# Refining a minibinder against a Clostridium MazG-like protein

The target is a MazG-like family protein from Clostridium.

Target sequence: MKKDNLNIMGDIKLIEEMKAQLLCIIGEFYLLLTKGSNVAKDAVLECISSAMIILYLLGEKLGYSYIQIDENTKEKIRIGILDDEEDKYGSSLNKLHSHLKDRV

Starting binder sequence: SLTPAERADLERRREEASARLIALFTADGDPNDPDRLRAIGETSFELAYIIVQLEGLSTARLQKYPGFRRLFQ

The predicted pose of the binder on its target:
Amino acid sequence: MKKDNLNIMGDIKLIEEMKAQLLCIIGEFYLLLTKGSNVAKDAVLECISSAMIILYLLGEKLGYSYIQIDENTKEKIRIGILDDEEDKYGSSLNKLHSHLKDRV
Amino acid sequence: SLTPAERADLERRREEASARLIALFTADGDPNDPDRLRAIGETSFELAYIIVQLEGLSTARLQKYPGFRRLFQ
Repeated sequence: MKKDNLNIMGDIKLIEEMKAQLLCIIGEFYLLLTKGSNVAKDAVLECISSAMIILYLLGEKLGYSYIQIDENTKEKIRIGILDDEEDKYGSSLNKLHSHLKDRV
Repeated sequence: SLTPAERADLERRREEASARLIALFTADGDPNDPDRLRAIGETSFELAYIIVQLEGLSTARLQKYPGFRRLFQ
């Protein structure tokens, strides 16, 4: 079987720290959006990449493999393509789906 | 360490901030209103602060966020 020797007390605190980090990333992202067209694009990208990193690490600490996260994400995108009745995202979901499937 | 009164206050503030954040996400009106965007950002930092206080967490990795830092001072 896999490794199951989690430090439960240490993992609980680390999970709570990641929750606080994610909230701060969200806070920063929304404050940046108040700037409209004057937003610093590098700062926005930093928030996006930081959130992606934290979500993968959080998923791992909650017991999901990175493969499980990627496969579930691709499935949700596929469902979203089928459910996009108002064409809210246009071709963006298809582009994202293709990007994730072609990732090397 | 937190007294029982301090913990109860933080827990009440967490519920209030959570409800406020939900209301901001579900409210009618312009989703790009700068005041609404700012309120979402500030409420998110407040929730992070409350988590830190309730769980006794290190703030070292959060110091780079000025909106969080201001709540800690």

All structures and binding outcomes described here are in silico predictions, not measurements.

## The binder's second helix

The first mutant changes arginine 38 to tyrosine, phenylalanine 45 to glutamine and glutamate 55 to glutamine. On the target, Arg38 touches Leu31, Phe45 covers Cys24, Gly27, Glu28 and Leu31, and Glu55 lies against Glu16 and shares a backbone hydrogen bond with Lys13. The mutant ranks lower than the starting design. Gln45 hydrogen-bonds to the backbone of target Cys24 but no longer reaches Glu28 or Leu31. Lost aromatic coverage is a plausible cause, since the other replacements keep their packing.

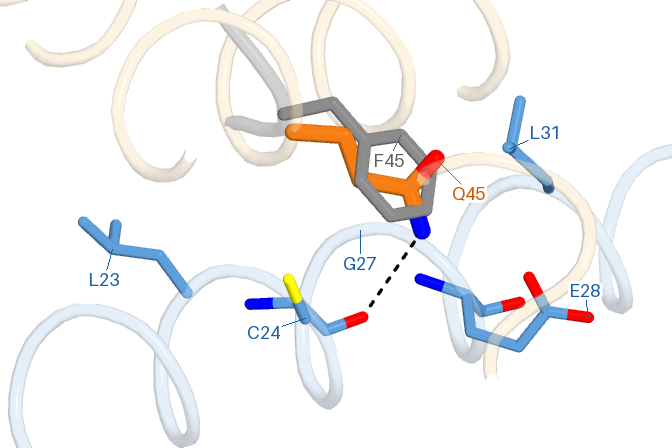
Phenylalanine 45 to glutamine, with the old side chain gray, the new one orange, and target residues including Cys24, Gly27 and Leu31 blue. Throughout, dashed lines are the polar contacts of just the one model drawn; the text follows the consensus of the predictions, so the two can differ.

Again from the starting design, the next mutant takes glycine 41 to histidine, serine 44 to threonine and phenylalanine 45 to arginine. Gly41 only grazes target Gly27, Tyr30 and Leu31, beside the patch under Phe45, while Ser44 rests on target Leu23. Predicted binding is far weaker, and no reliable bound arrangement emerges. Added bulk and charge may be hard to fit against this largely nonpolar surface.

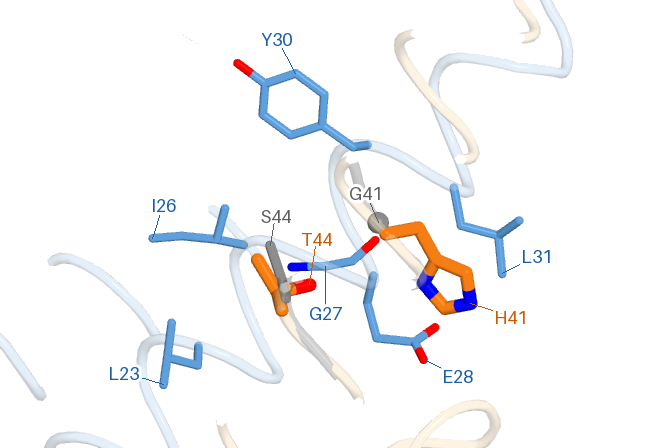
Glycine 41 to histidine and serine 44 to threonine, near target Leu23, Gly27, Tyr30 and Leu31.

Phenylalanine 45 to arginine is then paired with alanine 48 to leucine, a turn along the helix, where the alanine meets target Ala20 and Leu23. This pair underperforms badly in silico. Its placement is too uncertain to show contacts, but leucine could crowd the target while arginine buries a charge.

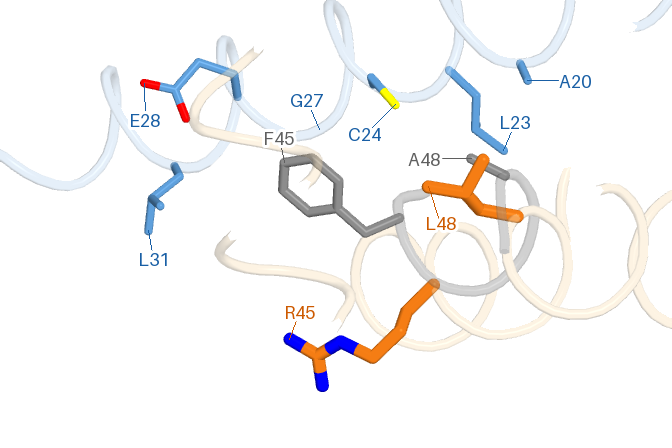
Alanine 48 to leucine and phenylalanine 45 to arginine, with target Ala20, Leu23, Cys24 and Gly27.

Another mutant combines alanine 48 to isoleucine with phenylalanine 25 to aspartate. Phe25 reaches from the binder's first helix to target Tyr30. The result ranks far lower, with no dependable model of the complex. Either a branched side chain in alanine's small space or a carboxylate beside the tyrosine ring could be responsible.

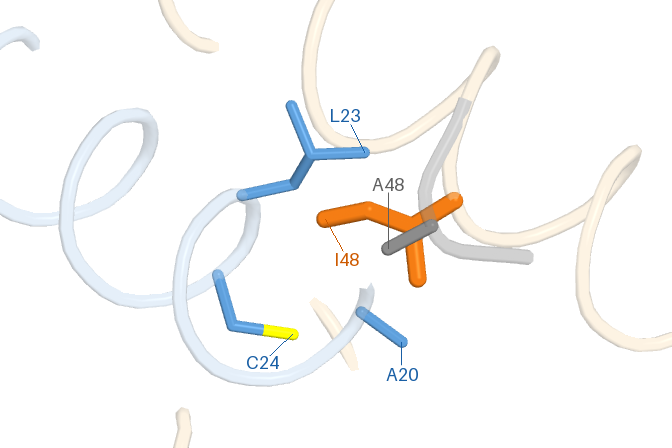
Alanine 48 to isoleucine, facing target Ala20, Leu23 and Cys24.

## The second helix and the loop beyond it

Leucine 57 to isoleucine alters a binder loop residue that lies on target Glu16 and Glu17. Predicted binding is essentially unchanged, so the starting design remains the best so far. Isoleucine touches the same glutamates, suggesting that either branching pattern fits their aliphatic stems.

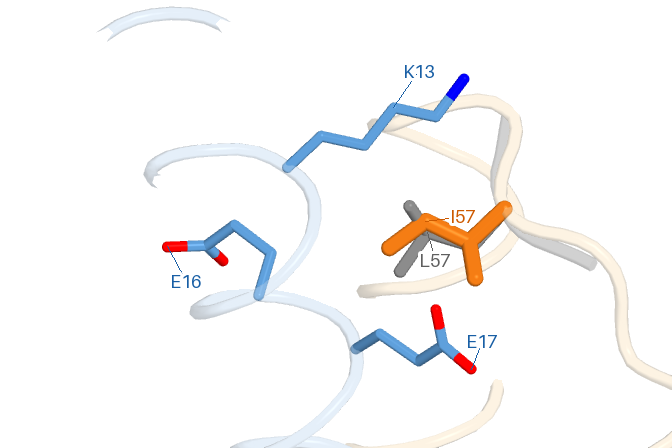
Leucine 57 to isoleucine, beside target Lys13, Glu16 and Glu17.

Leucine 47 to valine and alanine 48 to methionine come next. Both original residues touch target Leu23, and Ala48 also meets Ala20. The modelled interface deteriorates. Val47 keeps its contact and Met48 extends to target Cys24, but the binder's loop contacts shift, with Leu62 leaving target Ala20. Methionine may be taking room its neighbors need.

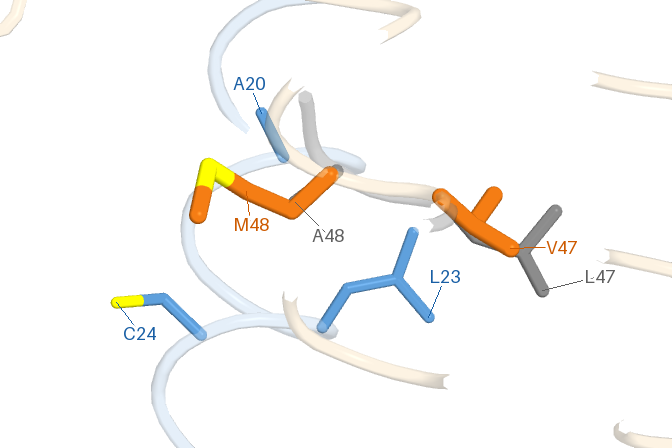
Alanine 48 to methionine and leucine 47 to valine, with target Ala20, Leu23 and Cys24.

The following mutant changes serine 44 to alanine, phenylalanine 45 to lysine and tyrosine 65 to phenylalanine. Ser44 contacts target Leu23, while both aromatic rings lean on target Cys24 and Glu28. These replacements are predicted to destabilize the complex greatly, leaving the binder's position unresolved. Lysine in place of the Phe45 ring is a likely contributor, though its effect is not isolated.

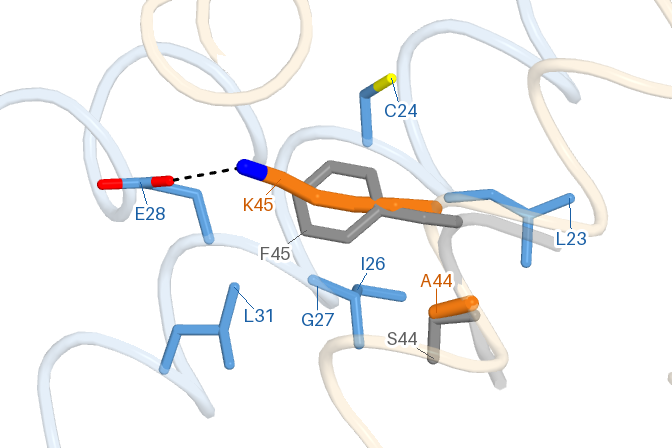
Phenylalanine 45 to lysine and serine 44 to alanine, near target Leu23, Cys24, Gly27 and Glu28.

Within the loop, leucine 57 to phenylalanine joins arginine 61 to lysine and leucine 62 to lysine. Leu57 sits on the target's glutamates, Arg61 brushes its Gln21, and Leu62 nestles among its Ala20, Gln21 and Cys24. The mutant underperforms in silico. Phe57 adds target Lys13 and binder Arg70 forms a salt bridge with target Glu28, but neither new lysine holds a steady contact and binder Tyr65 loses its packing. The lost hydrophobic contacts probably outweigh the gains.

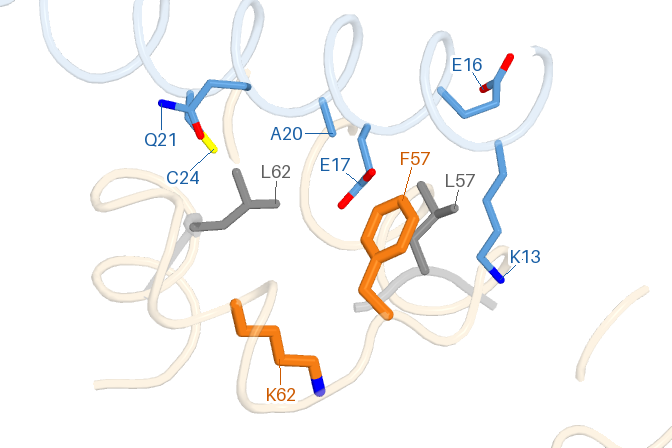
Leucine 57 to phenylalanine and leucine 62 to lysine, with target Lys13, Glu16, Glu17, Ala20, Gln21 and Cys24.

## Around target Tyr30

Glycine 41 to alanine adds a methyl group where the binder only skims target Gly27, Tyr30 and Leu31. The modelled interface improves, and this becomes the best design so far, with Ala41 carried forward. Alanine settles against those same residues, although binder Arg38 slips off target Leu31. The methyl probably fills the hollow over target Gly27, and alanine also favors a helix more than glycine does.

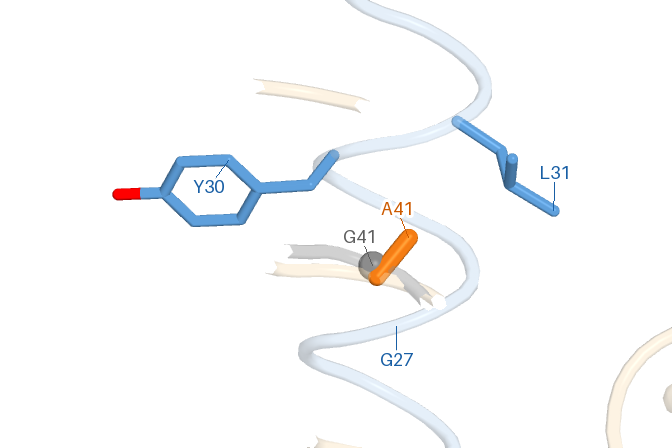
Glycine 41 to alanine, opposite target Gly27, Tyr30 and Leu31.

Phenylalanine 25 to alanine removes the binder ring that touches target Tyr30. The mutant ranks about level with the best design so far and is not kept. Ala25 makes no lasting contact, so the ring seems dispensable, perhaps because binder Leu37, Ile40 and Ala41 already cover that tyrosine.

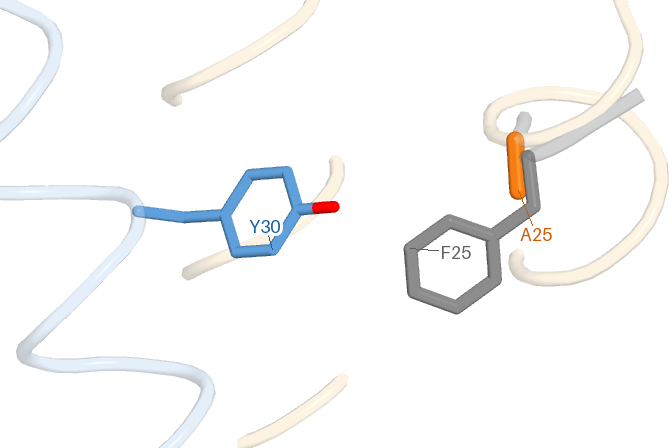
Phenylalanine 25 to alanine, with target Tyr30.

## From target Glu16 along the helix

Isoleucine 51 to histidine replaces a side chain that lies against target Glu16 and Lys19. Predicted binding holds about steady, and Ile51 stays. Histidine keeps that packing, hydrogen-bonds to Glu16 and reaches target Ala20, which binder Ala48 now leaves. The new hydrogen bonds may only repay the cost of taking polar groups out of water.

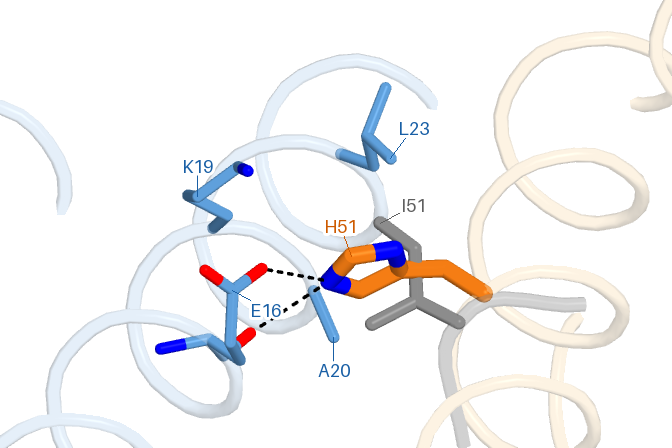
Isoleucine 51 to histidine, among target Glu16, Lys19, Ala20 and Leu23.

The next mutant takes isoleucine 40 to methionine, leucine 57 to phenylalanine and tyrosine 65 to phenylalanine. Their target partners are Tyr30 for Ile40; Lys13, Glu16 and Glu17 for Leu57; and Cys24 and Glu28 for Tyr65. It ranks lower. Phe57 loses target Glu16, Phe65 trades target Glu28 for Ile25, and Met40 stays on target Tyr30 while binder Ala41 parts from it. Any of these shifts could loosen the fit.

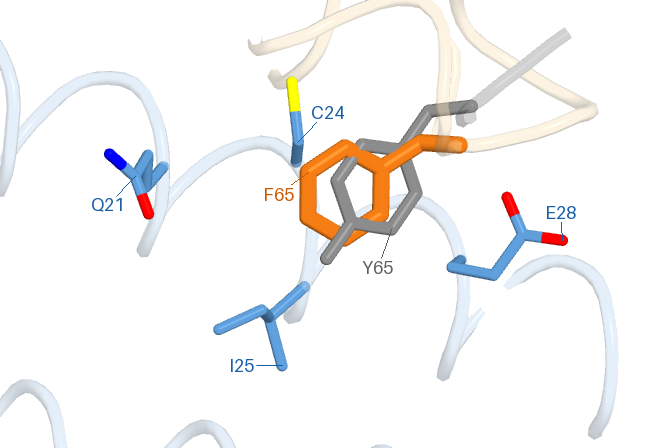
Tyrosine 65 to phenylalanine, with target Gln21, Cys24, Ile25 and Glu28.

Glutamate 55 to arginine reverses a charge close to target Glu16, at a residue that also has a backbone hydrogen bond with target Lys13. The ranking hardly moves, and the replacement is dropped. Arg55 touches Glu16 without forming a salt bridge, and the backbone bond disappears, which may offset any relief from repulsion.

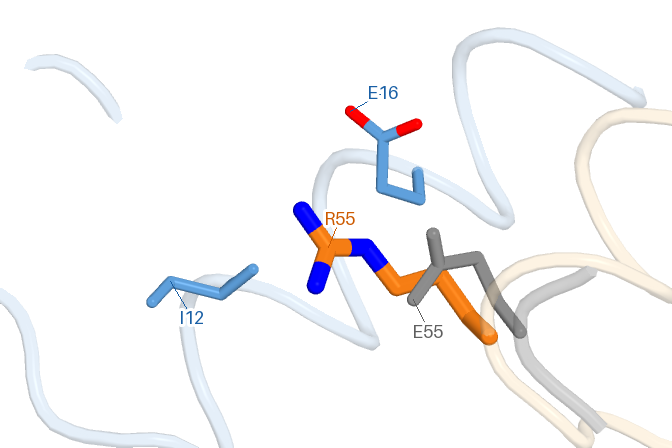
Glutamate 55 to arginine, near target Ile12 and Glu16.

Serine 44 to threonine, alanine 48 to lysine and glutamate 55 to asparagine together alter the face that meets target Leu23, Ala20 and Glu16. Predicted binding is much weaker, and the binder cannot be placed with confidence. Lys48 is a reasonable suspect, since it puts a long, charged side chain in a tight nonpolar site.

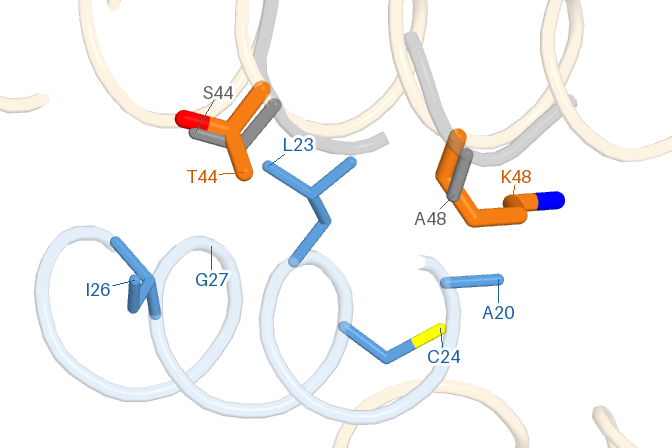
Alanine 48 to lysine and serine 44 to threonine, facing target Ala20, Leu23 and Cys24.

Isoleucine 51 to glutamine revisits the contact with target Glu16 and Lys19. This mutant underperforms in silico. Glutamine hydrogen-bonds to Glu16 but gives up the packing, and binder Ser44 and Leu47 come away from target Leu23. Histidine kept the packing and was tolerated, so surface contact seems to matter more here than a hydrogen bond.

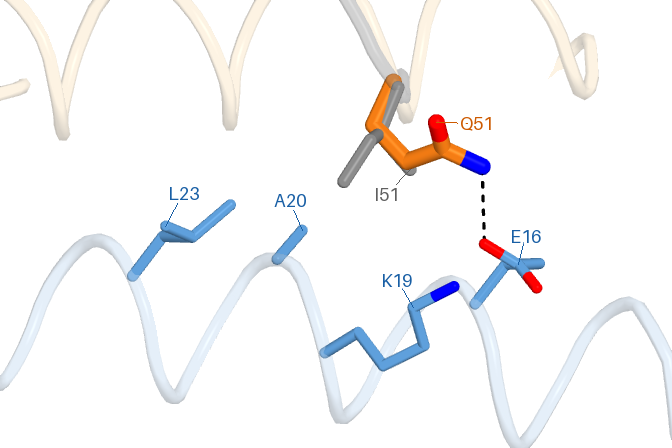
Isoleucine 51 to glutamine, among target Glu16, Lys19, Ala20 and Leu23.

Phenylalanine 45 to serine arrives with phenylalanine 68 to tyrosine, in the binder's third helix. Both rings touch target Cys24, and Phe45 also spans Gly27 and Leu31. The modelled interface deteriorates sharply. Tyr68 keeps its contact, whereas Ser45 scarcely reaches target Leu23 and Gly27, pointing to the missing ring as the likelier cause.

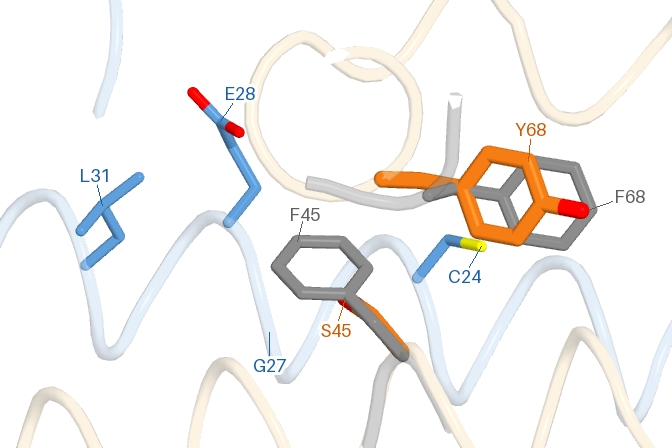
Phenylalanine 45 to serine and phenylalanine 68 to tyrosine, with target Cys24, Gly27, Glu28 and Leu31.

## The binder's loop and its flanks

Arginine 61 to proline is combined with arginine 70 to alanine and phenylalanine 72 to tyrosine. Arg61 lightly touches target Gln21, and the others have no steady target partner. The mutant outperforms the best design so far in silico, and all three replacements are carried forward. Pro61 rests on target Glu17, and binder Lys64 and Tyr65 now hydrogen-bond to target Gln21. Proline may stiffen the loop in a favorable shape, though Ala70 and Tyr72, still without steady contacts, could contribute indirectly.

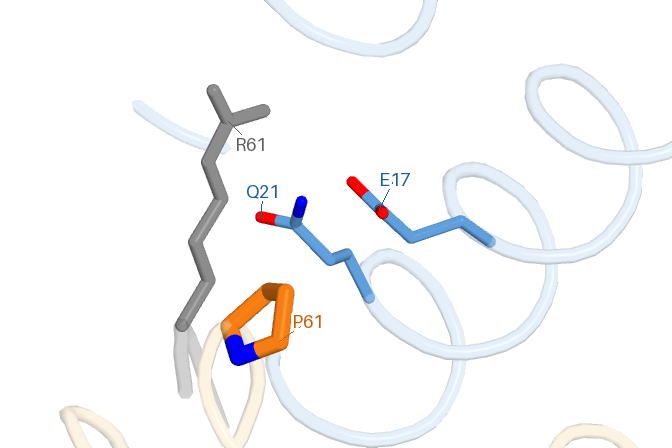
Arginine 61 to proline, beside target Glu17 and Gln21.

On this background come arginine 38 to tyrosine, valine 52 to leucine and tyrosine 65 to threonine. Arg38 grazes target Leu31 and Thr34, and Val52 grazes target Ala20. Tyr65 hydrogen-bonds to target Gln21 and spreads over Cys24, Ile25 and Glu28. The combination ranks far lower. Tyr38 and Leu52 pack more closely than their predecessors, but Thr65 holds no steady contact and binder Phe45, Leu57 and Pro61 each lose packing. The tyrosine at 65 probably anchors the loop.

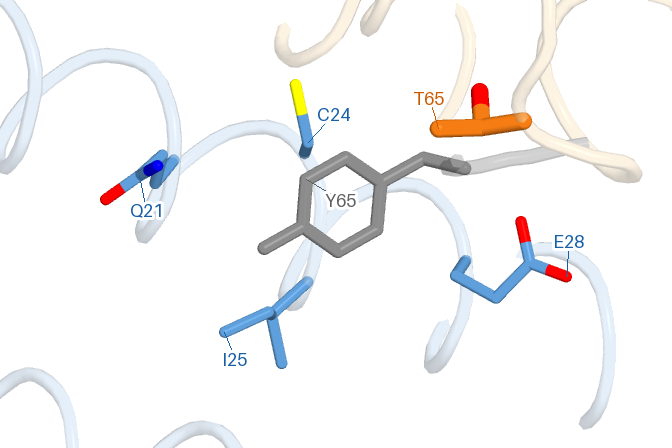
Tyrosine 65 to threonine, with target Gln21, Cys24, Ile25 and Glu28.

Glutamate 55 to alanine is paired with leucine 57 to isoleucine. Glu55 sits against the like-charged target Glu16, and Leu57 covers target Lys13, Glu16 and Glu17. The pair is predicted to stabilize the complex, and both are kept. The packing partners are unchanged, but the close approach of negative charges is gone, which may explain the gain. Still, Arg55 and Ile57 each made little difference alone earlier, so alanine's size, the pairing or the altered loop may also matter.

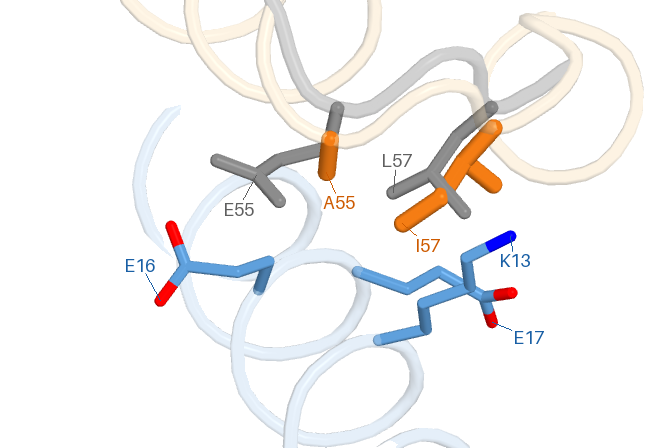
Leucine 57 to isoleucine and glutamate 55 to alanine, near target Lys13, Glu16 and Glu17.

## The whole interface

The best design overall carries Ala41, Ala55, Ile57, Pro61, Ala70 and Tyr72. It ranks far higher than the starting design, and its interface is predicted with confidence.

Final binder sequence: SLTPAERADLERRREEASARLIALFTADGDPNDPDRLRAIAETSFELAYIIVQLAGISTAPLQKYPGFRALYQ

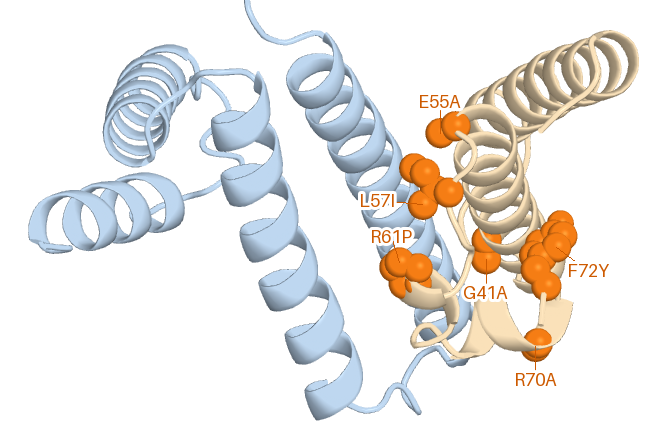
The final complex, with the target pale blue, the binder pale orange, and side chains that differ from the start as orange spheres.

The predictions favor a close, mostly nonpolar fit along the target's helix. At its center are small binder residues, Ala41 over target Gly27 and Ala48 over target Ala20, with the broad ring of Phe45 between them. Binder Leu37 and Ile40 cover target Tyr30, where Phe25 appears optional, and Phe68 adds to the packing on target Cys24.

In the binder's loop, the favored set is an aliphatic residue at 57, proline at 61, leucine at 62 and a tyrosine at 65 that both packs and hydrogen-bonds to target Gln21. Near target Glu16, the predictions prefer a side chain that preserves packing at 51 and, together with Ile57, a small neutral one at 55.

They disfavor polar or charged residues at 45, larger residues at 48, and the loss of Leu62 or Tyr65, although each of these lessons comes from combined replacements. New hydrogen bonds or salt bridges bring no predicted benefit here when they come at the expense of that packing.